# Minibinder mutations against a putative NrdI-like protein

The target is a putative NrdI-like protein from the Terrabacteria group.

Target sequence: MKIVYASRQGKTKELVQALGFDQTLQIESGQEVVNEPFVLFTYSDKVGETPDLVSQFLERNHQNLQAVVATGSLERHRETFCFGGQKVALKYGVPLLATINGRGSKTDEAKILEALAQLG

Starting binder sequence: GKRPVVKVERVGLDEVRLKIYFEDEETGEEIQYVIDEPISVSNAIYKVKSLIKDVAEDNEVLREVLEKALKELEELEKEVEKAKSQ

In silico complex, binder last:
């Protein structure tokens, strides 16, 4: 499974790296094209917003989106925790596999891998 | 198809849990589940308004269920304000 991710402070990138997938793509411009099924890992920007780069990327790539893993910060944004990723899942009608605080834990990693195995 | 469902569950005086998911119309299974931890009524209103604006622009069925949830939350907000003013 291809993994596409957005990361600003490196925490989402650390999570994706810890999961050990061979095929990953970081969204850097929003102009990237993915012609195969993928799962999106994304943080929330500002107060529960989908990052603009993620929204731009999905305008051209949403047909291949299979699921979302949302990251966020309970310390900074408890009430809008992971809302940016939640909005993506709802907008495109795909599963939200997990909501992750910060970089996540080993338990979070195991939960994500189990959810990915059940996806298809 | 898939039917969007939005439920407002009151879990405290000024707190709700928003349950937003899709239901498979053929099997009735709940899929693509989005669960929030309990949040204030005012923040739930913020979230539902944000969803109407950002997510439901091109999805009339989702917009209708979100607007219904918004009305329910706004009525609850009025009840909470009355209770605080006593």

Every structure and binding effect described here is predicted by computation rather than measured.

## Lysine 47 to aspartate

Problem: Imagine a candidate that differs from the starting binder only by lysine 47 to aspartate. How would its affinity compare?

Solution: Predicted affinity is far lower. Lys47, in the binder's first helix, hydrogen-bonds to the backbone of target Glu79 and lies against target Thr80 and Phe83. With aspartate, no reliable bound arrangement emerges. A short, negative side chain probably suits neither the distance nor the acidic neighbor. The starting binder remains the working design.

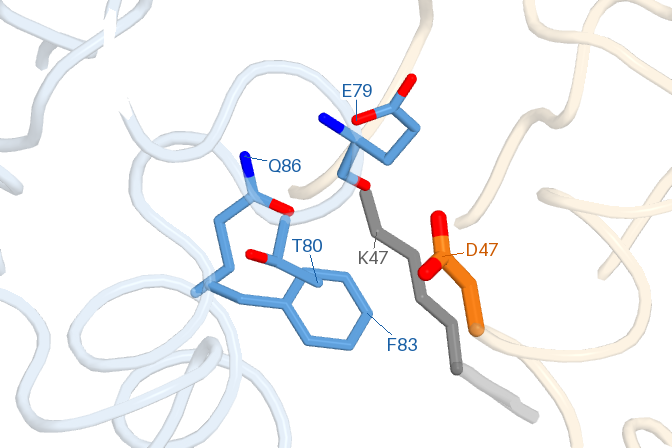
Lysine 47 to aspartate, with the old side chain gray, the new one orange, and target Glu79, Thr80, Phe83 and Gln86 blue. These views use one predicted model apiece and draw its polar contacts as dashes; only those that persist from model to model count as bonds in the text.

## Tyrosine 46 to phenylalanine and lysine 47 to leucine

Problem: Predict the direction in which tyrosine 46 to phenylalanine and lysine 47 to leucine together shift affinity.

Solution: Downward; affinity is expected to drop. Neither new side chain can hydrogen-bond, so the bonds to the target backbone at Val47 and Glu79 disappear. Both residues touch target Phe83, and the binder gains some contacts elsewhere, but these apparently fail to compensate. Neither mutation is kept.

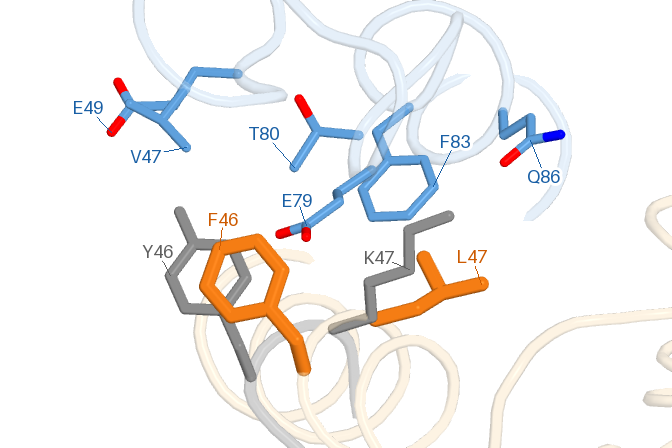
Tyrosine 46 to phenylalanine and lysine 47 to leucine, near target Val47, Glu79, Thr80 and Phe83.

## Isoleucine 39 to phenylalanine and aspartate 54 to proline

Problem: Is binding preserved, improved or reduced following isoleucine 39 to phenylalanine and aspartate 54 to proline?

Solution: Predicted binding is greatly reduced. Binder Ile39 only grazes target Glu79, whereas binder Asp54 forms a salt bridge with target Lys87. The candidate cannot be placed on the target with confidence. Proline removes the charge and may distort the first helix, making it the likelier cause, though the mutations are not tested separately.

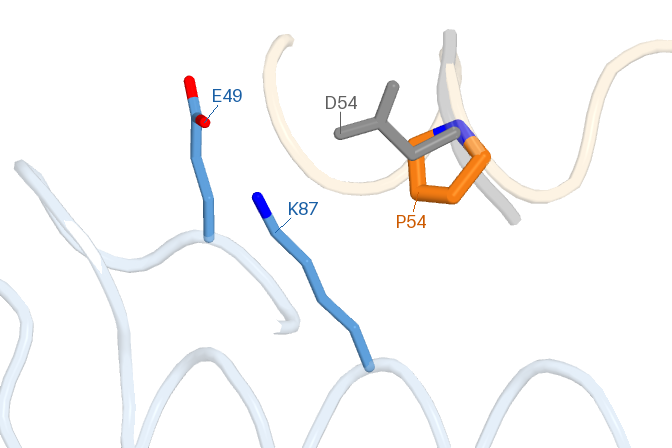
Aspartate 54 to proline, with target Glu49 and Lys87.

## Lysine 47 to glutamine

Problem: Classify the effect of lysine 47 to glutamine on affinity: enhancing, neutral or detrimental?

Solution: Detrimental, as modelled. Glutamine keeps the bond to the backbone of target Glu79 and the contact with target Phe83, but loses target Thr80. Binder Tyr46 also lets go of target Val47. Lysine seems to offer more than a hydrogen bond, perhaps through its reach or positive charge.

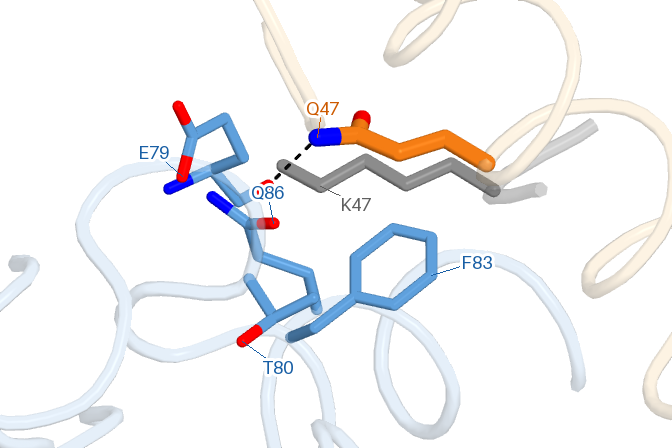
Lysine 47 to glutamine, with target Glu79, Thr80 and Phe83.

## Valine 34 to leucine and lysine 47 to methionine

Problem: Suppose a candidate carries valine 34 to leucine and lysine 47 to methionine. How would its affinity compare with the working design's?

Solution: Predicted affinity is higher, and this becomes the working design. In the binder's fourth strand, Val34 touches target Gln86, Leu90 and Leu96. The longer leucine still meets both target leucines, reaches target Ala89 and makes a backbone hydrogen bond to Gln86. Binder Ile35 also settles against target Phe83 and Gln86.

Binder Met47 retains only the Phe83 contact, while binder Asn43 moves its hydrogen bond to the backbone of target Glu79. Fuller packing along the strand may explain the gain, but this pair alone cannot assign the credit.

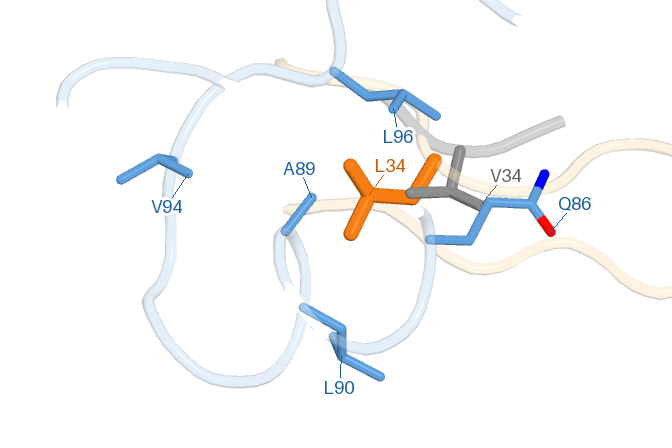
Valine 34 to leucine, with target Gln86, Ala89, Leu90 and Leu96.

## Isoleucine 20 to glutamate and serine 50 to threonine

Problem: Which way does affinity move with isoleucine 20 to glutamate and serine 50 to threonine?

Solution: Sharply downward, in the prediction. Ile20, in the binder's second strand, rests on target Leu90, while binder Ser50 touches target Phe83 and hydrogen-bonds to target Lys87. The candidate yields no dependable complex. Burying a charge against leucine is probably costly, although threonine's branching may also strain the helix.

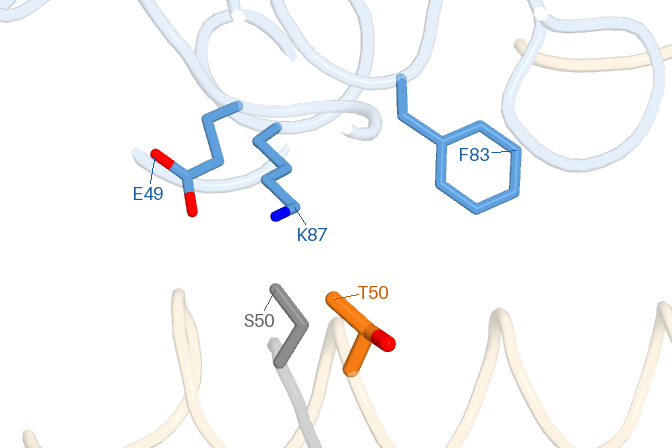
Serine 50 to threonine, with target Glu49, Phe83 and Lys87.

## Serine 40 to asparagine

Problem: Does serine 40 to asparagine preserve, improve or reduce binding?

Solution: It greatly reduces predicted binding. Ser40, in the binder's fourth strand, only brushes target Glu79. Asparagine makes no consistent target contact, and binder Asn43 loses its bond to the Glu79 backbone. The larger side chain may disturb the local shape, but the contacts do not fully explain so large a loss.

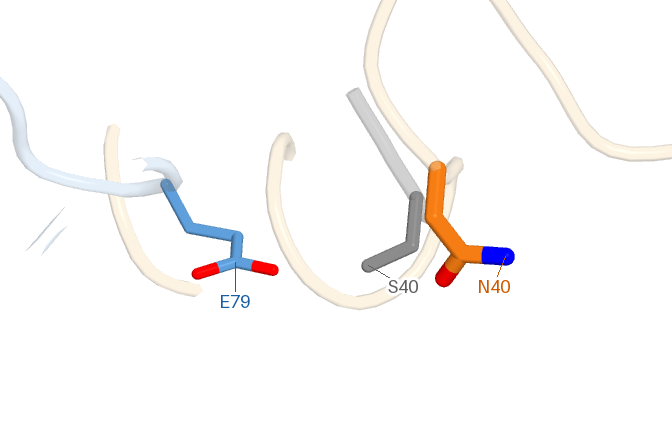
Serine 40 to asparagine, with target Glu79.

## Leucine 51 to tyrosine and leucine 62 to tyrosine

Problem: Is the combination of leucine 51 to tyrosine and leucine 62 to tyrosine enhancing, neutral or detrimental?

Solution: Strongly detrimental to computed affinity. These leucines, from the binder's first and second helices, both meet target Leu90, and Leu51 also meets target Phe83. With tyrosines, the binder's placement becomes uncertain. Bulky rings with polar tips plausibly overfill this hydrophobic cluster, and either could be responsible.

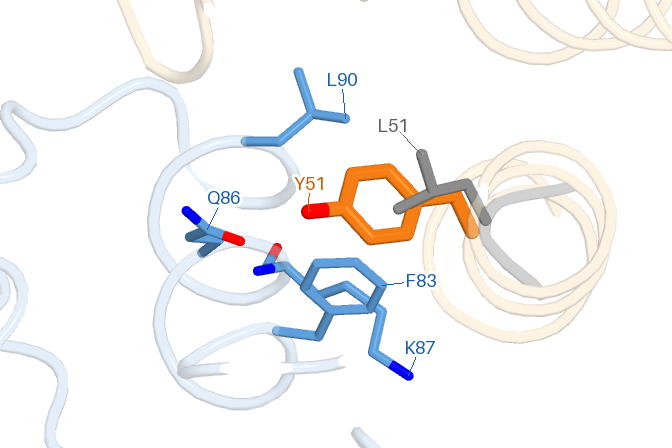
Leucine 51 to tyrosine, with target Phe83, Gln86, Lys87 and Leu90.

## Glutamine 32 to asparagine

Problem: Imagine the working design altered only by glutamine 32 to asparagine. How would its affinity compare?

Solution: Predicted affinity is higher, and the mutation joins the working design. In the binder's third strand, both glutamine and asparagine lie against target Pro95. The shorter amide has less flexibility to lose on binding, which might help, but the unchanged contacts leave the gain unexplained.

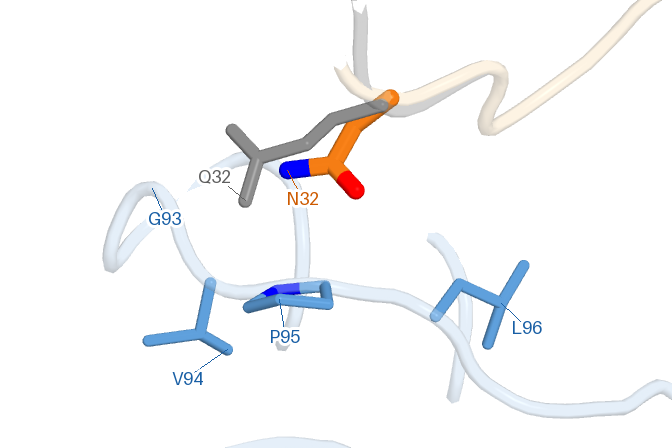
Glutamine 32 to asparagine, with target Gly93, Val94, Pro95 and Leu96.

## Phenylalanine 22 to lysine and leucine 62 to valine

Problem: Predict how affinity shifts with phenylalanine 22 to lysine and leucine 62 to valine.

Solution: It is expected to fall steeply. Phe22, in the binder's second strand, covers target Leu90 and Gly93, and binder Leu62 also touches Leu90. No convincing complex emerges for the candidate. A charged chain at one position and a shorter one at the other probably thin the hydrophobic cover over Leu90.

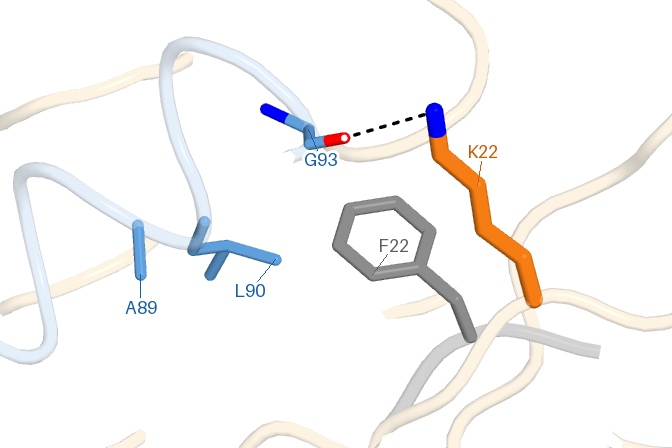
Phenylalanine 22 to lysine, with target Ala89, Leu90 and Gly93.

## Lysine 2 to leucine

Problem: Is binding preserved, improved or reduced after lysine 2 to leucine?

Solution: Modelled binding is much reduced. Lys2, in the binder's first strand, touches target Gly93 and hydrogen-bonds to its backbone. Leucine's side chain cannot make that bond, and the candidate has no reliable position on the target. This suggests that the lysine fastens the binder to the target loop.

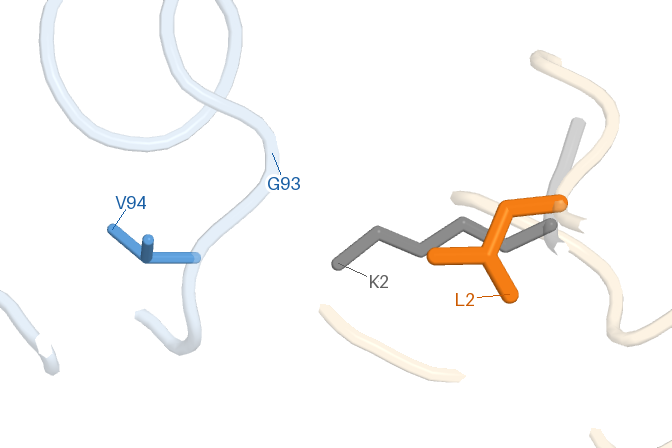
Lysine 2 to leucine, with target Gly93 and Val94.

## Aspartate 54 to tryptophan

Problem: Classify aspartate 54 to tryptophan as enhancing, neutral or detrimental.

Solution: Highly detrimental to predicted affinity. Binder Asp54 sits near the like charge of target Glu49 but pairs with target Lys87. Tryptophan removes the charge and adds bulk, and the bound arrangement becomes uncertain. Any relief from repulsion seems outweighed by the lost salt bridge or by crowding.

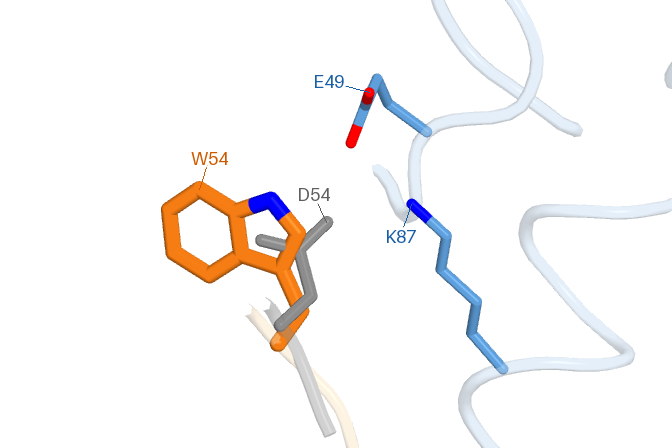
Aspartate 54 to tryptophan, laid onto the earlier design's pose, with target Glu49 and Lys87.

## Phenylalanine 22 to histidine and asparagine 43 to arginine

Problem: Picture a candidate with phenylalanine 22 to histidine and asparagine 43 to arginine. How would its affinity compare with the working design's?

Solution: Computed affinity is far lower. Binder His22 keeps target Gly93 but loses target Leu90, and binder Lys2 no longer rests against Gly93. In the first helix, binder Arg43 makes the same contacts with target Glu79 as asparagine. The losses point toward the smaller, more polar ring, though arginine may contribute.

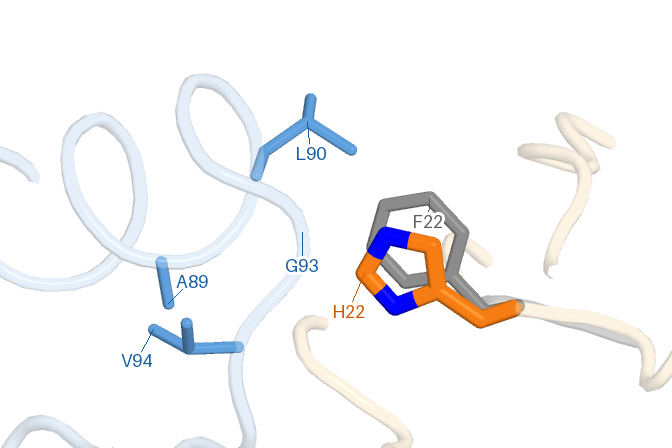
Phenylalanine 22 to histidine, with target Ala89, Leu90, Gly93 and Val94.

## Methionine 47 to lysine

Problem: In which direction does methionine 47 to lysine shift affinity?

Solution: Upward; predicted affinity rises, and lysine returns to the working design. Methionine touches only target Phe83, whereas lysine also reaches target Thr80 and bonds to the backbone of target Glu79. That apparently outweighs binder Asn43 losing its bond to that backbone and binder Tyr46 leaving Thr80. It also suggests that binder Leu34 drives the earlier paired gain despite the methionine.

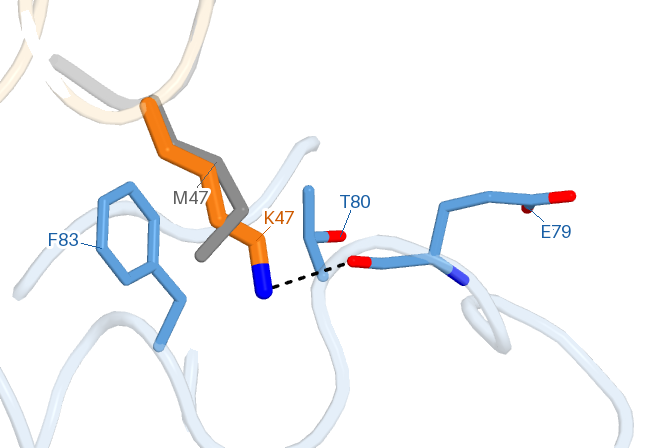
Methionine 47 to lysine, with target Glu79, Thr80 and Phe83.

## Isoleucine 35 to glycine and aspartate 54 to glutamate

Problem: Do isoleucine 35 to glycine and aspartate 54 to glutamate together preserve, improve or reduce binding?

Solution: They greatly reduce predicted binding. Binder Ile35 lies against target Phe83 and Gln86, while glycine only skims Gln86. Binder Glu54 keeps the salt bridge to target Lys87. Binder Tyr33 gains target contacts as binder Lys2 and Asn32 lose theirs, suggesting that the sheet shifts. Flexible glycine is a plausible cause, though it is not tested alone.

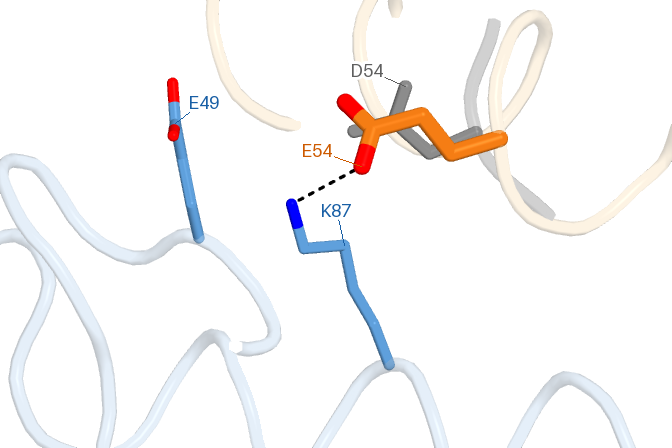
Aspartate 54 to glutamate, with target Glu49 and Lys87.

## Lysine 47 to tyrosine

Problem: Is lysine 47 to tyrosine enhancing, neutral or detrimental?

Solution: Strongly detrimental, as predicted. Tyrosine touches target Phe83 and Lys87 and hydrogen-bonds to target Gln86, but gives up lysine's contacts with target Glu79 and Thr80. Binder Ser50 and Leu51 both lose Phe83, so the ring appears to make its contacts at its neighbors' expense.

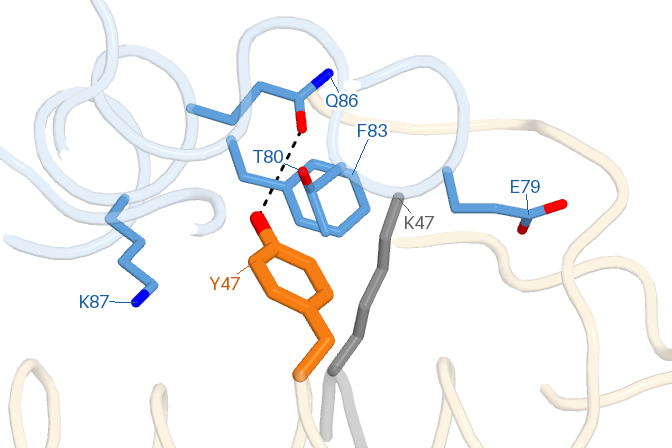
Lysine 47 to tyrosine, with target Glu79, Thr80, Phe83, Gln86 and Lys87.

## Phenylalanine 22 to leucine

Problem: Imagine a candidate differing from the working design only by phenylalanine 22 to leucine. How would its affinity compare?

Solution: Predicted affinity is lower, so phenylalanine stays. Leucine touches target Gly93 but not target Leu90, and binder Lys2 loses its hold on Gly93, including the hydrogen bond. Hydrophobic character alone seems insufficient here without the reach of the ring.

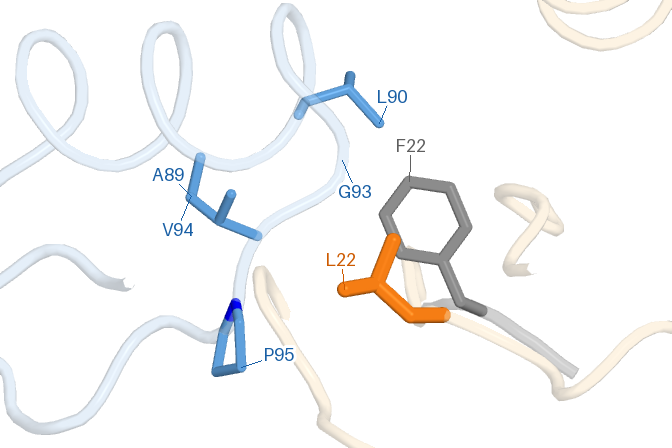
Phenylalanine 22 to leucine, with target Leu90, Gly93, Val94 and Pro95.

## What this target wants from a binder

The best design carries glutamine 32 to asparagine and valine 34 to leucine, with its original Lys47 restored. It is predicted to bind far better than the starting binder.

Best design sequence: GKRPVVKVERVGLDEVRLKIYFEDEETGEEINYLIDEPISVSNAIYKVKSLIKDVAEDNEVLREVLEKALKELEELEKEVEKAKSQ

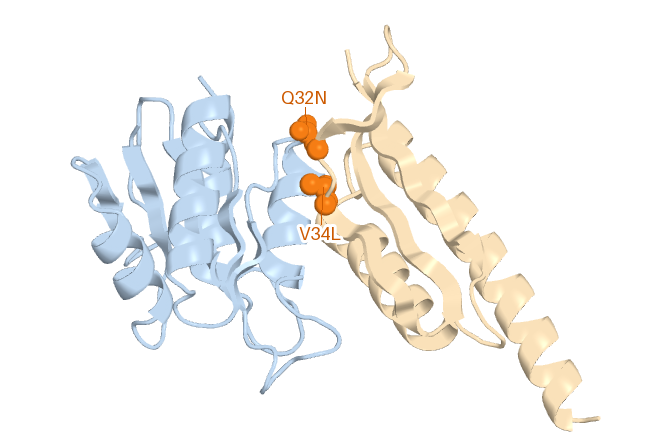
The whole complex, with the target pale blue, the binder pale orange, and the binder's changed Asn32 and Leu34 side chains as orange spheres.

The predictions favor close hydrophobic cover over the helical target surface that bears Phe83 and Leu90. Binder Ile20, Phe22, Leu34, Leu51, Val55 and Leu62 surround Leu90, while binder Ile35, Lys47, Ser50 and Leu51 meet Phe83. Phenylalanine is preferred at binder position 22, and leucine appears preferable to valine at 34.

Around this patch, they favor polar side chains of suitable length. Binder Lys2, Tyr46 and Lys47 hydrogen-bond to the target backbone at Gly93, Val47 and Glu79, respectively, and binder Ser50 and Asp54 engage target Lys87. Asparagine is preferred to glutamine at binder position 32, and serine to asparagine at 40, for reasons the contacts leave unclear.

The predictions discourage replacing either of those lysines or putting tryptophan at binder position 54. Less certainly, because the evidence comes from paired mutations, they also discourage charges or extra bulky rings around target Leu90, proline in the binder's first helix, and glycine at binder position 35.